Nanobody variants against an amino acid transport protein from Vogesella

The target was the ABC-type amino acid transport substrate-binding protein from Vogesella: MPKLMITLSLVAVLSAGISQAEELRVGVAESDAPPIVVLDARHQLAPSLSYDLGRALATALGAGASFHLLSRNRVEPAVERSEVDIICNSNPAWFSNAARLSWTRDVYPQIERVVTSKTLPRQIAANMDMSGLRIGVIRGYHYPELDVLWQQGKATRVDHARLDSSLKALGMGGVDAVITSELELAGWARDNAAAAQRIKVQPWVVSTRQTYCAVAPKPRYSLAQVDRAIAALAHDGEIQRILQRYQWKPR

The starting binder was this nanobody, numbered sequentially along its chain: QVQLQESGGGLVQAGGSLRLSCAASERTSSINTMGWFRQGPGKEREFAAAINLVFDDTYYADSVKGRFTISRDNDKNTVYLQMNSLKPDDTAVYYCAASQYFLLDNPYSPSEYDYWGQGTQVTVSS

Modelled complex:
Amino acid sequence: MPKLMITLSLVAVLSAGISQAEELRVGVAESDAPPIVVLDARHQLAPSLSYDLGRALATALGAGASFHLLSRNRVEPAVERSEVDIICNSNPAWFSNAARLSWTRDVYPQIERVVTSKTLPRQIAANMDMSGLRIGVIRGYHYPELDVLWQQGKATRVDHARLDSSLKALGMGGVDAVITSELELAGWARDNAAAAQRIKVQPWVVSTRQTYCAVAPKPRYSLAQVDRAIAALAHDGEIQRILQRYQWKPR
Amino acid sequence: QVQLQESGGGLVQAGGSLRLSCAASERTSSINTMGWFRQGPGKEREFAAAINLVFDDTYYADSVKGRFTISRDNDKNTVYLQMNSLKPDDTAVYYCAASQYFLLDNPYSPSEYDYWGQGTQVTVSS
């Protein structure tokens, strides 16, 4: 077989070339709820919105992706120290050191809603309709549209570490309402079909906030490169297709 | 690709009842709302009823409230429209529609629905 020497040489060169390809280092907050972040049984990032977006961005940059799961307290230091190149599902208003980072164009919005039991005898169309309620929220998050309620003692803030804990408390009568994003609610409802049939998504849209990717100060790919990748993915419909996989569209 | 198959249409006298069915040919987890639209002679297509399969919420046009009931089977792959106290004005082609999205901005609008059946004729004689 006279081709063996040539084949072995080509395989070695191709393998070396592949192993030298640059990777986009994507930071991912492990505390983000499904479907934004999904972890497998080995506590590794599984197919999810953040996985799909990170891979799509890397492909648009001509790169592979590496994913770096970060606890909540590690998110800001990791990107600020350039231990990762980017972290998406982020907003400058949520970062204490936002001025030390670069920020891309918006990628997709987070839309926050009120969910209640179907047995709640009122409709929530504005913040003051929640007067007298115990309201489940995520510990450490800011809810400016609700601040008048806390400041005036018109409603009770009940903090939970995770969305699923807040929704469990709702089902058990421990809170009267829960604040959640539409996307995270969709993910929860998929895994909790019986409980989802007992809740109501109220008509008031609490907030709509764009999300961005934070870019490290010393990235492997510049802000301009990442921005162009996002713009290309938006233009070709790939961001919309990624959101569609999770049965959600913004509006 | 999801395909929707309507059945149960026909001719009925005023005051009578019909039950329409809509089955998805391929069950997927991506169908989260199903509904019925209708188009009468010389009229534009109009909303009749819908059900959100995630939260079990129902929606009705004012013209059918109290007379029509939308329901689903336990598998989420079939919805029914029970039509009681039928009137000649209910004469129309009835179209099944479905959406992949778990929450619609406006379940009354045909633009919110991704998949459409071929329609089934309902004729209500006076």

Every structure and binding outcome here was computed from modelled complexes, and none was measured.

With N32H+F55Y in place, predicted binding fell sharply. In the starting design, Asn32 in CDR1 hydrogen-bonded to the target's Gln247. Phe55 in CDR2 lay against the target's Leu185, Ala196, Ile199 and Val201, while its backbone hydrogen-bonded to Lys118. Tyrosine's hydroxyl may be unwelcome on that greasy patch, but the variant could not be placed reliably and either mutation could be responsible.

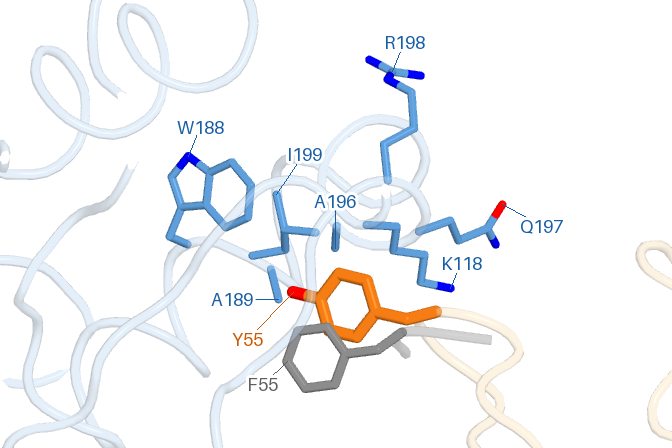
F55Y overlaid on the earlier pose near target Lys118, Ala196 and Ile199, with the old side chain gray, the new one orange and target residues blue. Dashes in these pictures mark polar contacts in a single prediction; the text goes by what most predictions agree on, which may be fewer bonds.

The N32L+L103D variant was predicted to associate far less readily than the running best, still the starting design. Leucine could not reproduce Asn32's side-chain hydrogen bond. Leu103 in CDR3 had rested against the target's Glu182, so aspartate there risked bringing two negative charges together. Both explanations were inferences, as no dependable complex emerged.

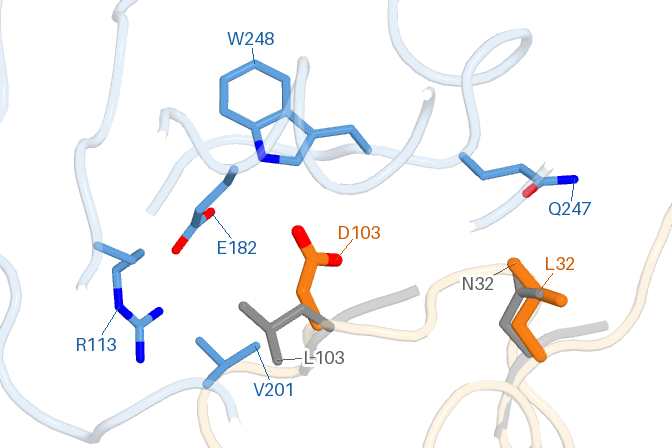
N32L+L103D overlaid on the earlier pose near target Glu182, Val201 and Gln247.

When we introduced N32S+L103R, what we saw was looser predicted binding. The shorter Ser32 made no lasting contact. You might expect Arg103 to pair with the target's Glu182, but it settled against Lys249, where like charges probably repelled. The binder's Leu104 picked up Glu182 and Val201, while its Asp56, Gln100 and Tyr101 each lost a contact.

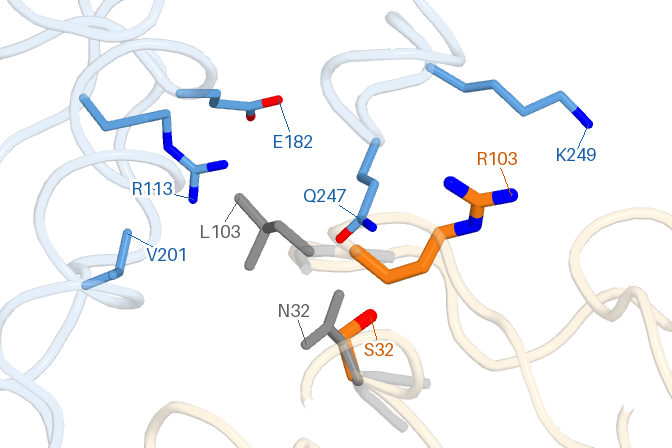
N32S+L103R with target Glu182, Gln247 and Lys249.

If you made S29N+F102L in this binder, predicted binding went down. Asn29 in CDR1 kept serine's backbone hydrogen bond to the target's Gln247. Leu102 in CDR3, like phenylalanine, touched Leu185 and Ala186 on a target helix and bonded to Gln247 backbone to backbone. Only the contact between the binder's Gln100 and the target's Gln244 disappeared, so the contacts explained little of the decline.

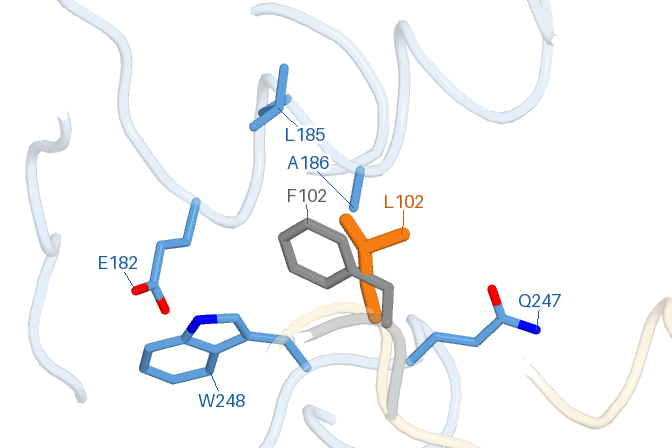
F102L with target Leu185, Ala186 and Gln247.

In the S30L+D57I variant, the modelled bond with the target was much weaker than in the running best. Ser30 in CDR1 had only grazed the target's Gln247, but Asp57 in CDR2 had formed a salt bridge with its Lys118. Isoleucine has no charge to offer a lysine, a plausible cost, although the binder's position was too uncertain to confirm it.

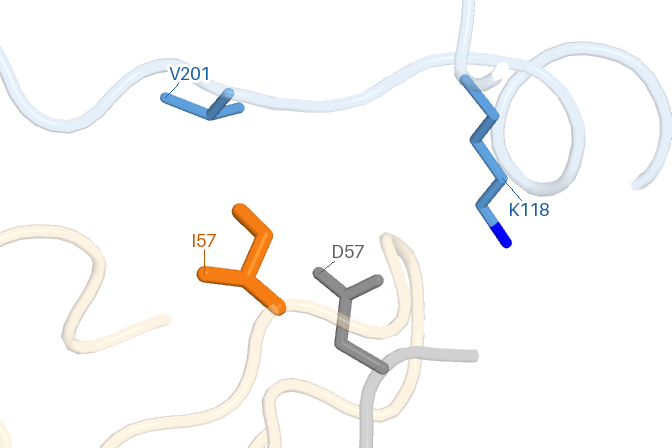
D57I with target Lys118 and Val201.

With Y101L+E112F in place, predicted binding dropped steeply, and no convincing arrangement was found. Tyr101 in CDR3 had hydrogen-bonded to the target's Gln244 and nestled against Gln247, Trp248 and Lys249 in its C-terminal loop. Glu112, also in CDR3, had paired with that lysine. The mutations removed a broad ring, a hydroxyl and a charge at once, and any of those losses could have mattered.

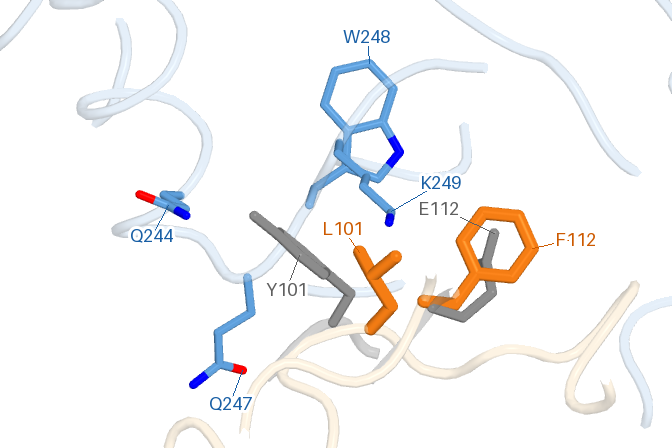
Y101L+E112F overlaid on the earlier pose near target Gln244, Trp248 and Lys249.

The Y101N+L103P variant was expected to associate much less readily than the running best. Asparagine can hydrogen-bond, but lacks the reach and surface that Tyr101 presented to the target's C-terminal loop. Proline, replacing the leucine beside the target's Glu182, restricts the backbone and may have reshaped CDR3. The model gave no trustworthy contacts to check.

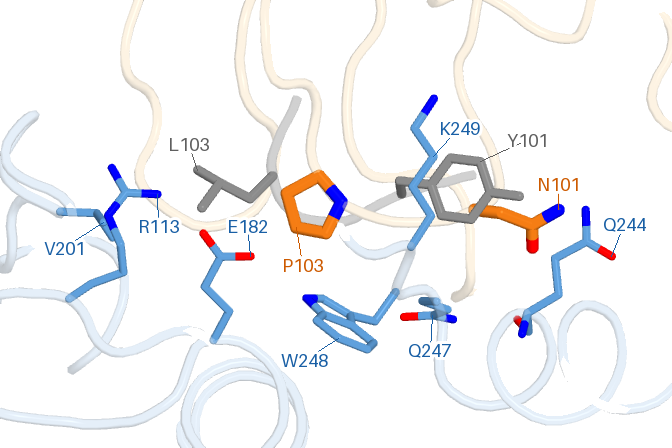
Y101N+L103P overlaid on the earlier pose near target Glu182, Gln244 and Trp248.

When we introduced F55G+Q100L, we saw far looser predicted binding and no settled complex. Glycine removed the whole ring that had covered the target's Leu185, Ala196, Ile199 and Val201, presumably sacrificing much hydrophobic contact. In CDR3, leucine also replaced the polar Gln100 beside the target's Gln244, which may have contributed.

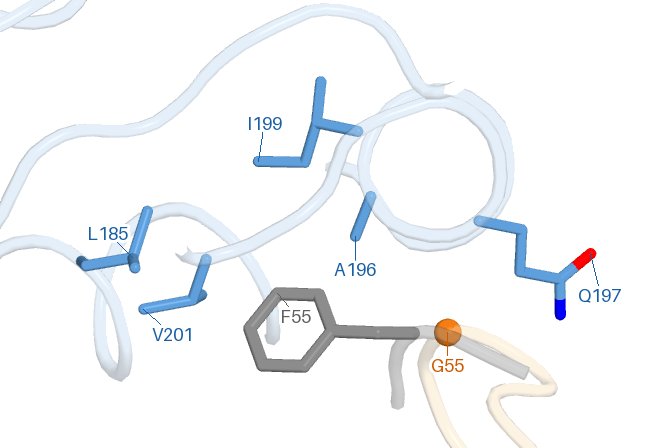
F55G overlaid on the earlier pose near target Leu185, Ala196, Ile199 and Val201.

If you made Y101M+D105W, predicted binding went down a long way. Flexible methionine offers neither Tyr101's flat ring nor its hydroxyl. Asp105 in CDR3 had sat against the target's Arg251, and tryptophan exchanged a complementary charge for bulk. With the docking unresolved, we could not separate the two effects.

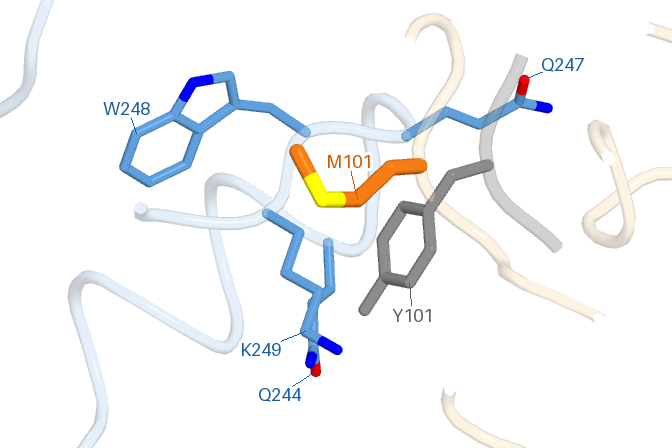
Y101M with target Gln244, Gln247, Trp248 and Lys249.

In the V54M+L103Y variant, the computed bond with the target was far weaker than in the running best. Val54 in CDR2 had just brushed the target's Ala189, Ala193, Ala196 and Gln197, while Leu103 met its Glu182. Both replacements were larger, so crowding was a possibility, but there was no credible complex to inspect.

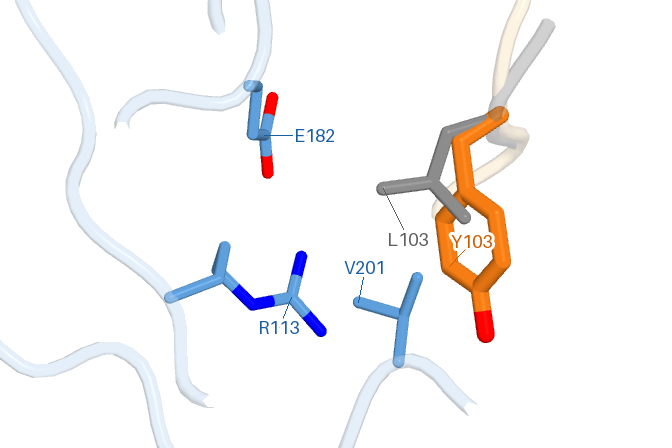
L103Y overlaid on the earlier pose near target Arg113, Glu182 and Val201.

With S30I+L103V in place, predicted binding rose. Where Ser30 had hardly reached the target's Gln247, Ile30 lay against Gln244, Gln247 and Trp248. Val103 touched the target's Val201, on a strand, rather than Glu182. Both changes plausibly improved nonpolar packing, though neither was tested alone. Around them, the binder's Gln100 shifted from Gln244 to hydrogen-bond with Lys249, its Tyr101 gained Arg251 while losing packing with Gln244, and its Asn32 gave up the bond to Gln247. This became the running best, and both mutations were carried forward.

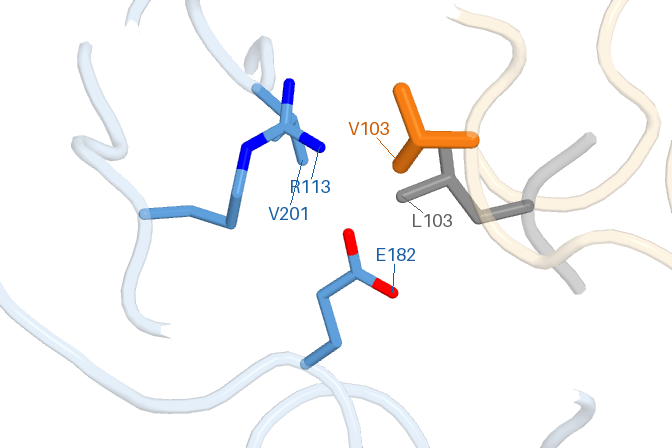
L103V with target Arg113, Glu182 and Val201.

The D57N+D105G variant was predicted to associate far less readily than that new running best, in which Asp57 and Asp105 formed salt bridges with the target's Lys118 and Arg251, respectively. Asparagine kept roughly the shape of aspartate without its charge, and glycine kept neither. Losing both ion pairs was a likely explanation, though the complex could not be modelled with confidence.

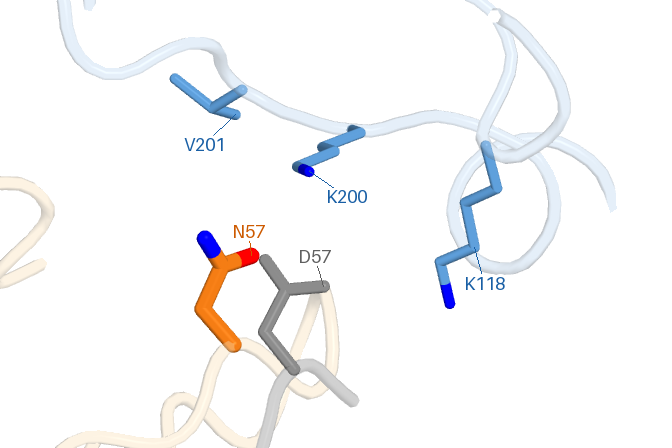
D57N with target Lys118, Lys200 and Val201.

When we introduced D56N+F102L, we saw tighter predicted binding. Asn56 in CDR2 touched the target's Gln197 just as aspartate had. Leu102 kept the target's Glu182, Leu185 and Ala186 but let go of Trp248. The binder's Gln100 moved its hydrogen bond from Lys249 to Gln244, and its Ile30 lost touch with Gln244. These shifts did not clearly explain the gain. F102L had earlier been part of a losing variant, so its effect may depend on context, or its partner mutations may have decided both results. Both mutations joined the running best.

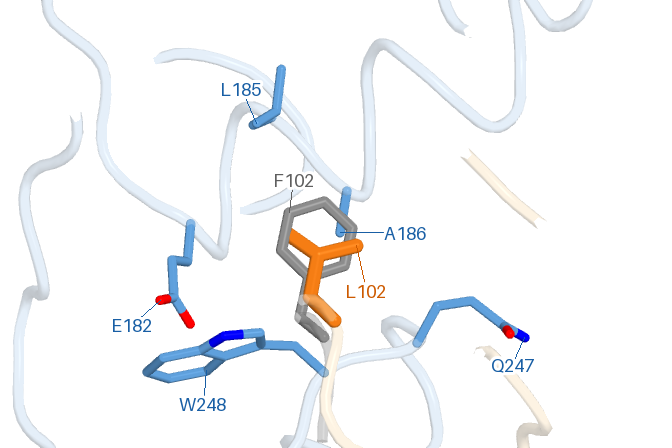
F102L with target Glu182, Leu185, Ala186 and Trp248.

If you made N32T+F55V, predicted binding went down heavily, leaving the binder without a reliable placement. By now Asn32 only skimmed the target's Gln247, whereas Phe55 still covered the patch around Leu185 and Val201. That pointed to position 55, where valine is hydrophobic but probably too small, although threonine's share remained unknown.

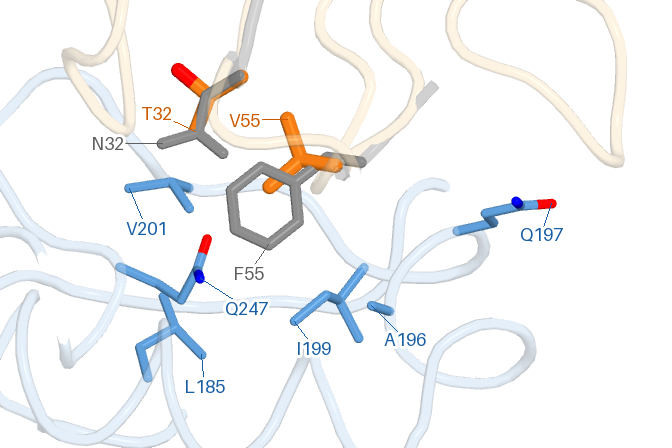
N32T+F55V overlaid on the earlier pose near target Leu185, Ile199, Val201 and Gln247.

In the I30V+D57E variant, the predicted bond with the target was about as strong as in the running best. Val30 kept the target's Gln247 and traded Trp248 for Gln244. The longer Glu57 lost the salt bridge and made only glancing contact with the target's Lys118 and Lys200. That bridge was apparently dispensable here, perhaps because a negative charge remained near the lysines or because Val30 compensated. Neither mutation was kept.

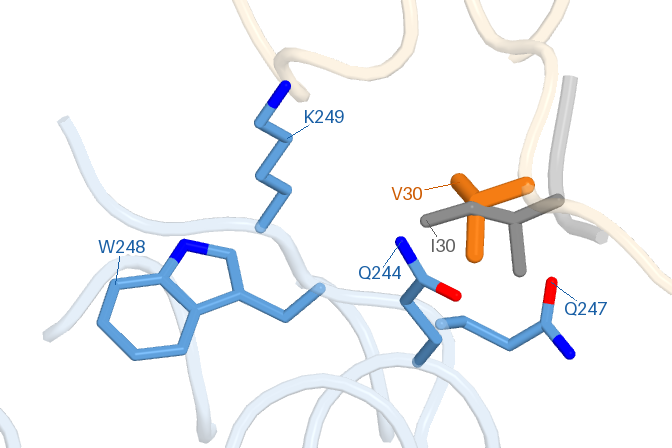
I30V with target Gln244, Gln247 and Trp248.

The best design overall carried S30I+D56N+F102L+L103V, had a confidently modelled interface and was predicted to bind far better than the start: QVQLQESGGGLVQAGGSLRLSCAASERTSIINTMGWFRQGPGKEREFAAAINLVFNDTYYADSVKGRFTISRDNDKNTVYLQMNSLKPDDTAVYYCAASQYLVLDNPYSPSEYDYWGQGTQVTVSS

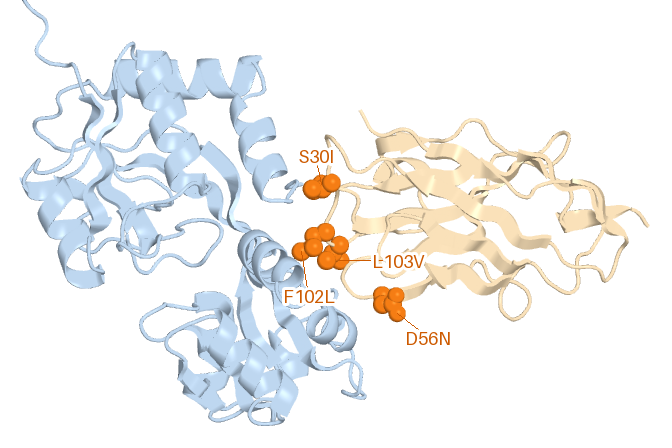
The whole final complex, with the target pale blue, the binder pale orange and side chains differing from the start as orange spheres.

So what did this target want? Mutations always came in pairs, so each preference was an inference. The predictions favored phenylalanine at binder position 55, covering the target's Leu185, Ala196, Ile199 and Val201, and tyrosine at 101, finally resting against Lys249 and Arg251. Every variant that replaced either fared much worse. They also favored modest nonpolar side chains: isoleucine or valine at 30 beside the target's Gln247, leucine at 102 against Leu185 and Ala186, though its evidence was mixed, and valine at 103 against Val201.

Around those contacts, the predictions favored acids facing the target's basic residues. In the best design, the binder's Asp57 paired with Lys118, its Asp105 and Glu112 with Arg251, and its Asp114 with Lys249. Neutral amides supplied the rest, with the binder's Asn56 against Gln197 and its Gln100 hydrogen-bonded to Gln244. The changes to avoid, on these predictions, were removing the negative charges at 57, 105 or 112, replacing the rings at 55 or 101, and putting a charge, a proline or a bulky aromatic at 103. No variant that replaced Asn32 helped either, despite its faint final contact.